The binder covers a patch of a bacterial phosphatidylethanolamine-binding protein made mostly of loops, bordered by a few strand residues.

Target sequence: MRLKSVFENNGFMPAKYTCDAGDNSPEFIIEDVPENTKSFAMTMEDRDSPIRAMVHWIIFNIPADTREMKENKVPQASIQGTNDYGKCSYKGPCPDSSIHRYEFKLFALDRVLEVDERTKKAELENLIRGRTLAEAILTGLYSRD

Starting minibinder, 63 residues with two helices joined by a loop: DEIERITNAIRAVATIIIKQKRFLRRNRPTLSPEEQRQAEENIRQLQREFEELLREFDRLKRQ

Computed backbone of the complex, before any changes:
């Protein structure tokens, strides 16, 4: 399985996806999807926050026939979980002093999840353990200076 | 192209190592022992990633 956007893996993210220009969620293309996929989940994580990673986005129950996620839209029927900023939405990169890596991780799941927007990353990880048919990772770079 | 992207990743990781070492140095008195240990492990992981990126860069240059 492969995850693509307008930026390449280890490429710089456009400012429109960040706190500098509107926090729009990126577009995505999904390729090489496993046949038994029943839904997708995606997380975005700042790998480079001091001490611990920070979760910027949680989205799940993305329909299994999804091959494109449009910019600043979530697929119908999908649910946005609670990020580490207490919001059920996309929180764009907003690093305070240096370049950070933002990791988008896509999971193809063998089921639809029976949980709601209160779901945080740790709970999502427990729910998908043993249910993940494939993973894909796309890493974007961003720096405010 | 691929060399440009791996070069960006190398520069990013090198910068992040410097910043995280500085953070740990400045904040050690206020961090719990658990937080200090986590910060040190994060830096070691970044150093391993840096070495992996350098090996990948060398491999691409030989093609």
């Amino acid at each position: 399985m492969r995850l693509k956007s307008v930026f390449e893996n280890n490429g710089f993210m456009p400012a429109k996806y960040t706190c500098d220009a509107g926090d729009n969620s990126p577009e995505f293309i999904i390729e090489d999807v496993p046949e038994n996929t029943k839904s997708f989940a995606m997380t975005m994580e700042d790998r480079d926050s001091p001490i611990r990673a920070m979760v910027h986005w949680i989205i799940f129950n993305i329909p299994a026939d999804t091959r494109e996620m449009k910019e600043n839209k979530v697929p119908q029927a999908s649910i946005q979980g609670t990020n580490d900023y207490g919001k059920c939405s996309y929180k764009g990169p907003c690093p305070d002093s240096s370049i950070h890596r933002y990791e988008f991780k896509l999971f193809a799941l063998d089921r639809v999840l029976e949980v709601d927007e209160r779901t945080k990353k740790a709970e999502l990880e427990n729910l998908i353990r043993g249910r993940t048919l494939a993973e894909a990772i796309l890493t974007g770079l961003y720096s405010r200076d | 192209d691929e060399i440009e992207r791996i070069t960006n990743a190398i520069r990013a990781v090198a910068t992040i190592i410097i910043k995280q070492k500085r953070f740990l140095r400045r904040n050690r008195p206020t961090l719990s022992p658990e937080e200090q240990r986590q910060a040190e492990e994060n830096i070691r992981q970044l150093q391993r990633e840096f070495e992996e990126l350098l090996r990948e860069f060398d491999r691409l240059k030989r093609q």

Every structure and binding outcome here is a prediction, and nothing has been measured. Each mutant is built on the reference, meaning the best design so far. Replacements are always in the binder. The first reference is the starting design, which the model cannot place reliably on the target.

The mutant p.Phe23His, in helix 1, is disfavored by the calculation. A hydrophobic ring becomes a smaller, more polar one, but neither design docks convincingly, so no particular contact can be blamed.

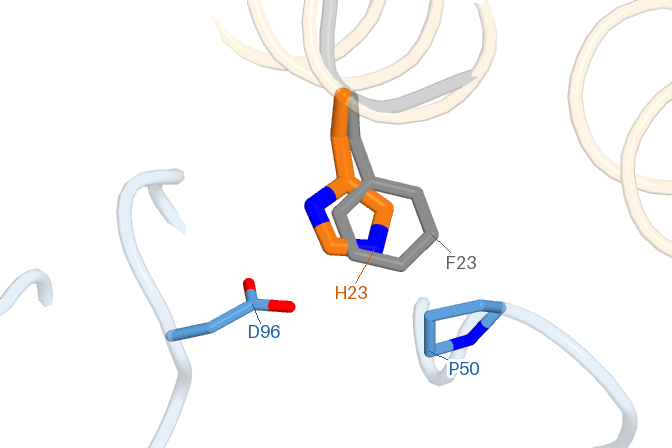
Replacement p.Phe23His near target Pro50 and Asp96, with the old binder overlaid on the new pose; in close-ups the old side chain is gray, the new one orange and target residues blue. These views use one predicted model apiece and draw its polar contacts as dashes; the text goes by what most predictions agree on, which may be fewer bonds.

With p.Arg5Tyr + p.Leu31Ser + p.Glu49Phe, the binder is expected to be weaker. Each helix trades a charge for an aromatic ring, and the loop loses a hydrophobic side chain. Placement is still uncertain, leaving no contacts to explain the drop.

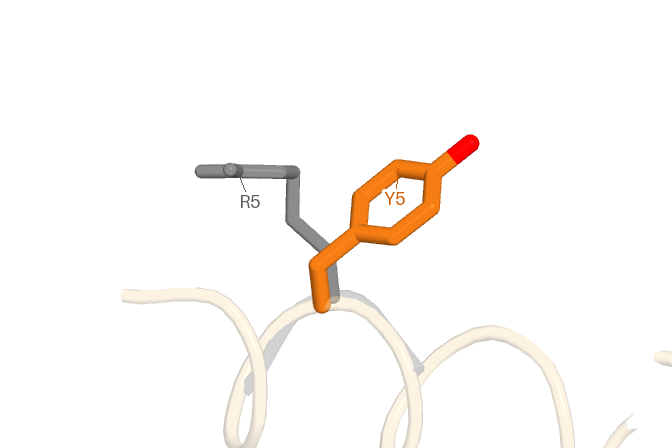
Replacement p.Arg5Tyr, with the old binder overlaid on the new pose and no target residue near enough to draw.

For p.Leu31Ile, the prediction is essentially unchanged. This loop replacement only moves a branch in the side chain, and the binding mode stays unresolved. The starting design remains the reference.

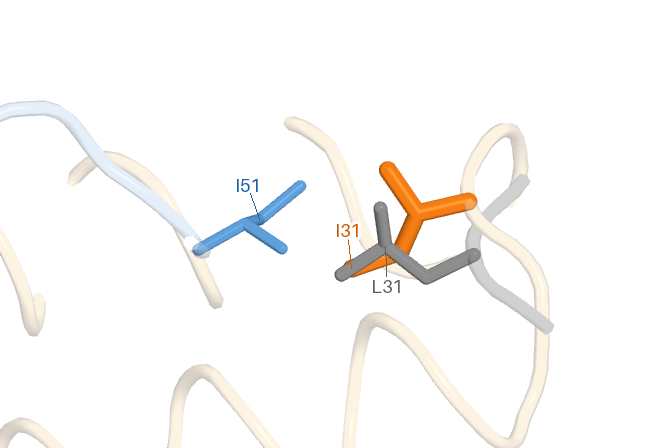
Replacement p.Leu31Ile with target Ile51.

The calculation favors p.Glu35Asp, which becomes the reference. A credible complex now appears, in which Asp35, in helix 2, rests against target Ile51 and forms a salt bridge with target Arg52. Aspartate keeps the charge but is one methylene shorter, which may hold the carboxylate at a better distance from the arginine.

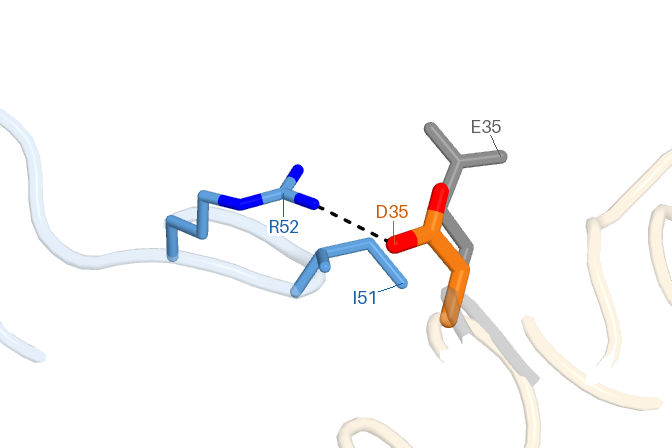
Replacement p.Glu35Asp with target Ile51 and Arg52.

Next, p.Phe23Tyr + p.Asp35Glu + p.Glu49Leu is expected to be a much weaker binder, and the defined pose disappears. In the reference, Phe23 lies against target Pro50 and Ile51, while Glu49 pairs with target Arg47 and Arg101. The mutant adds a hydroxyl at a nonpolar contact, reverses the helpful shortening at 35 and removes the acid at 49. Any of these could contribute.

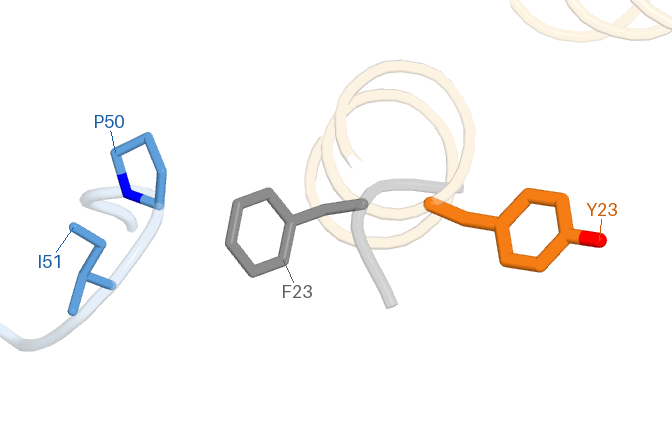
Replacement p.Phe23Tyr with target Pro50 and Ile51.

The combination p.Ala9Arg + p.Ala12Glu + p.Gln38Arg is strongly disfavored and has no dependable placement. The reference's Ala9, Ala12 and Gln38 touch target Asn10, Ile99 and Ile51, respectively. Long charged side chains may fit poorly at these contacts, and Arg38 would bring positive charge toward target Arg52.

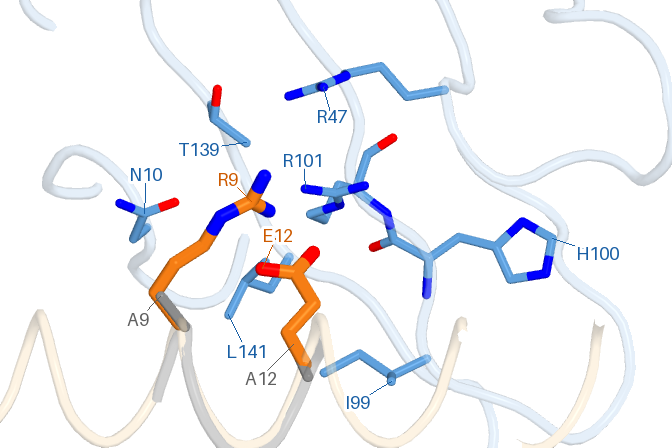
Replacements p.Ala12Glu and p.Ala9Arg overlaid on the earlier pose, with target residues including Asn10, Ile99, Arg101 and Leu141.

Predicted binding is also much weaker for p.Arg5Ser + p.Gln20Tyr + p.Asn42Ile, again without a trustworthy pose. In the reference, Arg5 contacts target Glu8, Gln20 grazes target Asp48 and Ser49, and Asn42 hydrogen-bonds to the backbone of target Ile51. Isoleucine's side chain cannot make that bond, a plausible cost that cannot be separated from the other replacements.

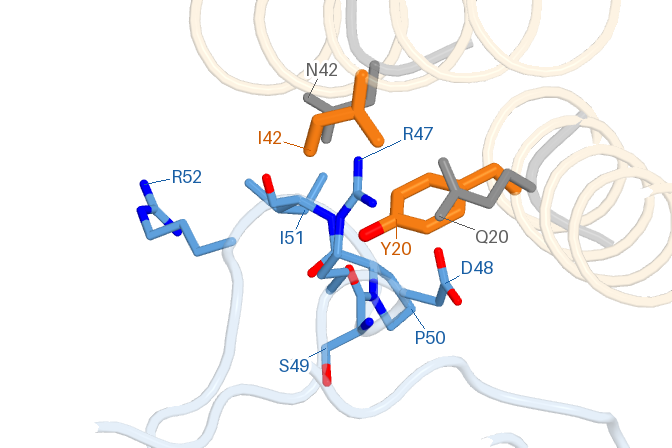
Replacements p.Gln20Tyr and p.Asn42Ile overlaid on the earlier pose, with the target loop from Arg47 to Arg52.

On its own, p.Leu46Lys is heavily disfavored by the calculation. Leu46, in helix 2, only brushes target Asp48 and Arg101, yet the lysine mutant no longer docks reliably. A positive charge here would face both an acid and a base, and in this setting the balance may be unfavorable.

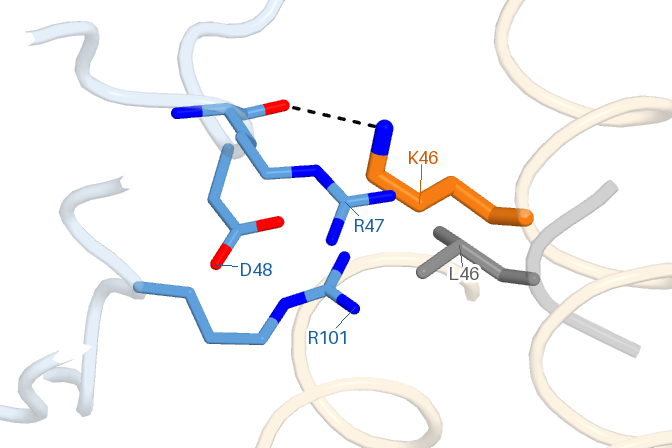
Replacement p.Leu46Lys with target Arg47, Asp48 and Arg101.

The helix 1 mutant p.Ala12Leu + p.Lys19Leu + p.Gln20Tyr is expected to bind far more weakly. It alters Ala12's contact with target Ile99, Lys19's with Ser98 and Gln20's slight one with Asp48 and Ser49, and the pose becomes uncertain. Both mutants carrying Tyr20 fare badly, hinting that the ring is too bulky, though neither isolates it.

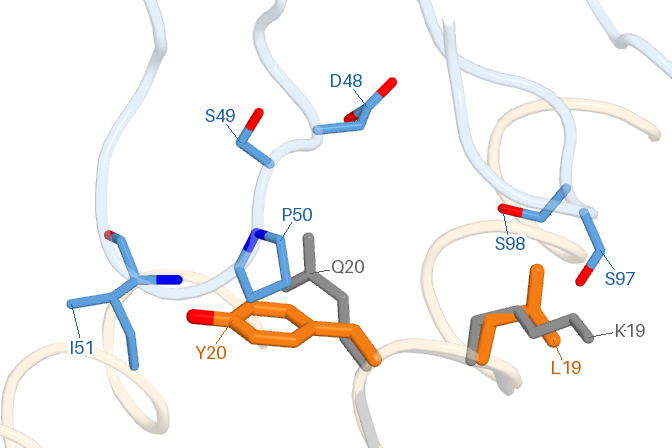
Replacements p.Gln20Tyr and p.Lys19Leu overlaid on the earlier pose, with target Asp48 to Ile51, Ser97 and Ser98.

The calculation disfavors p.Ala12Met. Alanine's contact with target Ile99 gives way to an unresolved complex, suggesting that a longer hydrophobic side chain is not enough at this spot.

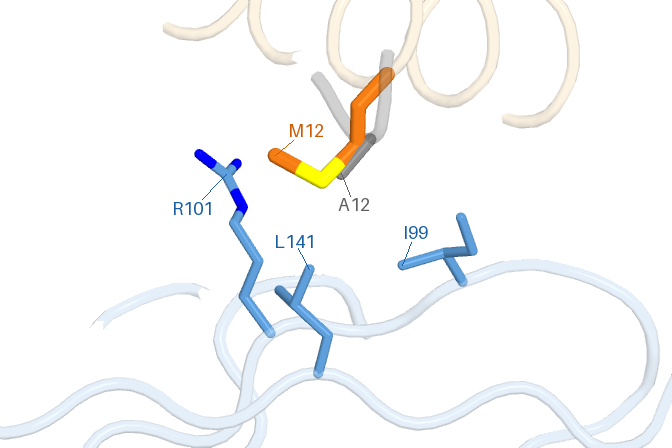
Replacement p.Ala12Met with target Ile99, Arg101 and Leu141.

With p.Lys19Thr, a stronger binder is expected, and it takes over as the reference. Lysine simply leans on target Ser98, whereas threonine keeps that contact and adds a hydrogen bond. Its short hydroxyl-bearing side chain seems well matched to a small polar neighbor. Binder Ile16 also gains contact with target Ile99.

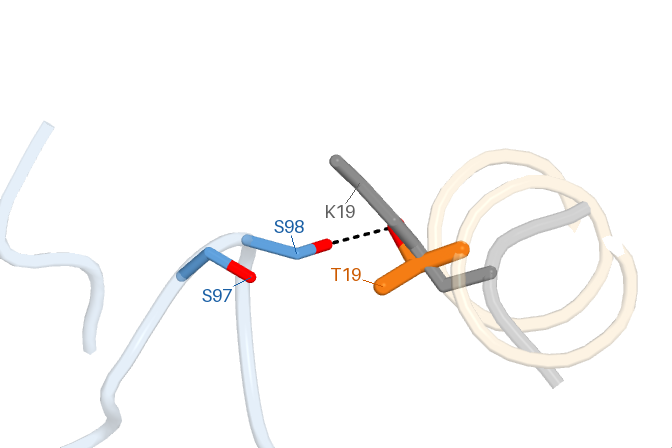
Replacement p.Lys19Thr with target Ser97 and Ser98.

The mutant p.Ala9Gly + p.Thr15Asn + p.Gln38Arg is disfavored. Gly9 loses alanine's contact with target Asn10, and Asn15 exchanges threonine's packing on target Ile99 for a hydrogen bond to its backbone. Arg38 still touches target Ile51 but sits near the equally positive Arg52, and the salt bridge from binder Asp35 to Arg52 is lost. That electrostatic cost may outweigh the new hydrogen bond.

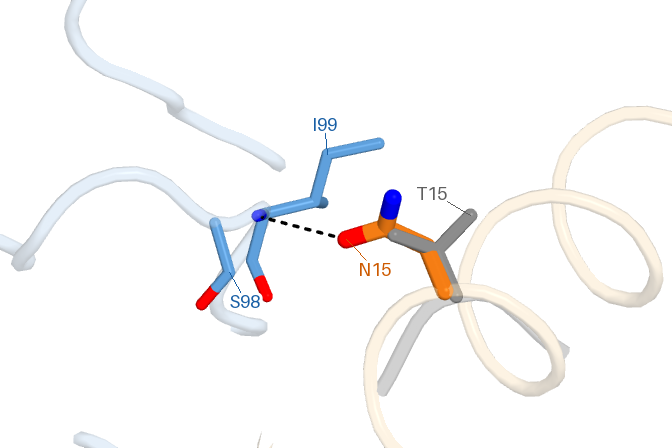
Replacement p.Thr15Asn with target Ser98 and Ile99.

For p.Ala12Ile + p.Gln38Asp + p.Leu46Lys, the expectation is a much stronger binder, making it the new reference. Ala12 was by now touching target Leu141; Ile12 instead meets Ile99 and Arg101. Position 38 moves from target Ile51 to Arg52, where the aspartate packs and forms a salt bridge. Lys46 turns leucine's marginal contact into packing and a salt bridge with target Asp48, plus a hydrogen bond to the Arg47 backbone, although it lies near the positive Arg101.

The surroundings shift too. Binder Gln20 gains a hydrogen bond to the backbone of target Ser49 and contact with Pro50, and binder Ala39 bonds backbone to backbone with target Ile51. Binder Ala9 leaves target Asn10, and Thr15 and Ile16 leave target Ile99. No single replacement can take the credit, but Lys46 was very costly alone in an earlier reference, so its effect probably depends on its neighbors.

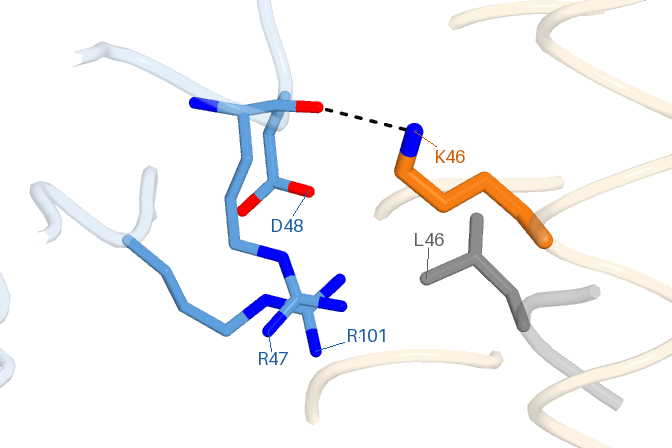
Replacement p.Leu46Lys with target Arg47, Asp48 and Arg101.

The calculation strongly disfavors p.Glu49Gln. Glutamate's salt bridges with target Arg47 and Arg101 shrink to a hydrogen bond with Arg101. Binder Ile12 also loses contact with Arg101, and Asp38 no longer packs against target Arg52. Since glutamine is almost the same size, this is good evidence that the negative charge matters.

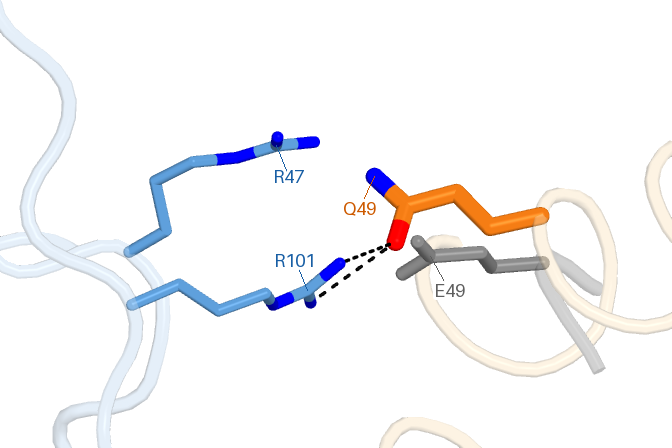
Replacement p.Glu49Gln with target Arg47 and Arg101.

A far weaker binder is expected from p.Gln20Lys + p.Asp35Gly + p.Glu49Trp, which cannot be placed reliably. The acids that paired with target Arg52, Arg47 and Arg101 from positions 35 and 49 are gone. So is Gln20, which touched target Pro50 and bonded to the Asp48 and Ser49 backbone. The result fits the earlier evidence for both acids.

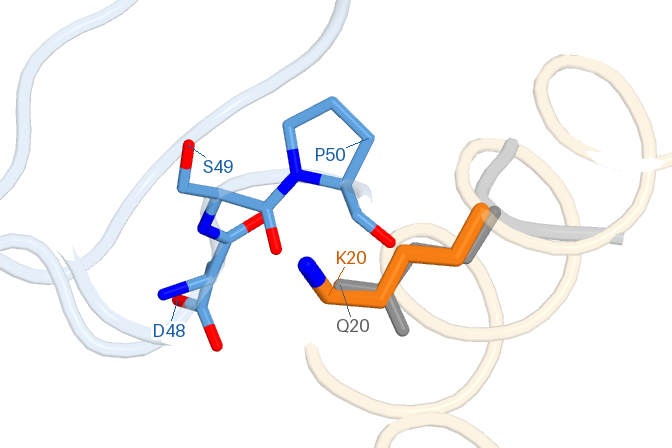
Replacement p.Gln20Lys overlaid on the earlier pose, with target Asp48, Ser49 and Pro50.

The mutant p.Thr15Val + p.Ile16Leu + p.Gln20Leu is favored and becomes the reference. Val15 skims target Ser98 as threonine did, and Leu16 keeps isoleucine's contact with target Asp48. Leu20 gives up glutamine's hydrogen bonds but stays against target Pro50, while binder Ile12 gains contact with target Leu141. Better nonpolar fit or leucine's preference for helices could help, but the contacts do not settle the cause.

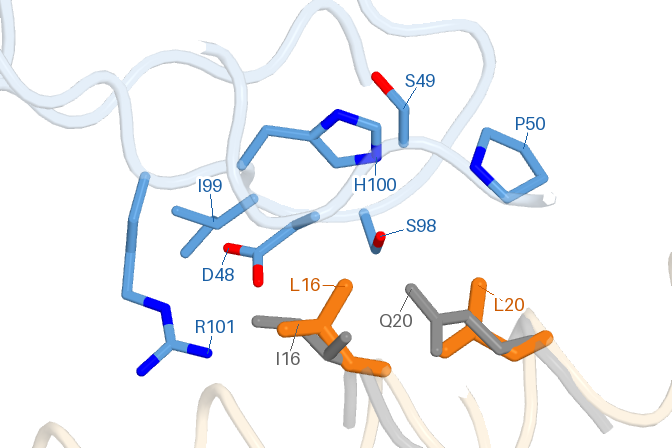
Replacements p.Ile16Leu and p.Gln20Leu with target Asp48 to Pro50 and Ser98 to Arg101.

That mutant is the best design overall, with a confidently modelled interface and far stronger predicted binding than the start. It carries p.Ala12Ile + p.Thr15Val + p.Ile16Leu + p.Lys19Thr + p.Gln20Leu + p.Glu35Asp + p.Gln38Asp + p.Leu46Lys.

Final sequence: DEIERITNAIRIVAVLIITLKRFLRRNRPTLSPEDQRDAEENIRQKQREFEELLREFDRLKRQ

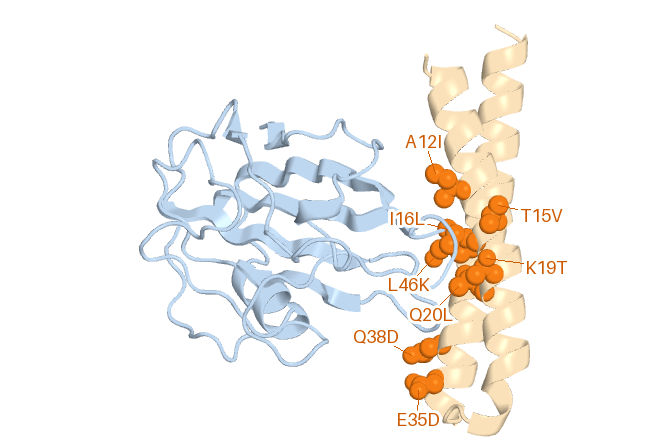
The final complex, with the target pale blue, the binder pale orange and side chains that differ from the start as orange spheres.

Against this target, the predictions favor a largely nonpolar face on helix 1: Ile12 on target Ile99 and Leu141, Leu16 on Asp48, Leu20 on Pro50, and Phe23 on Pro50 and Ile51. Threonine is preferred to lysine at 19, near target Ser98. On helix 2 they favor acids facing the target's arginines, with Asp35 and Asp38 at Arg52 and Glu49 at Arg47 and Arg101; single replacements support 35 and 49 most directly. Binder Asn42 bonds to the backbone of target Ser49 and Pro50, and Lys46 pairs with target Asp48, though it is favored only alongside Ile12 and Asp38.

The predictions argue against neutralizing 49, lengthening the acid at 35, and putting methionine at 12 or histidine at 23. Arginine at 38 and tyrosine at 20 also look best avoided, though both were tried only in combinations.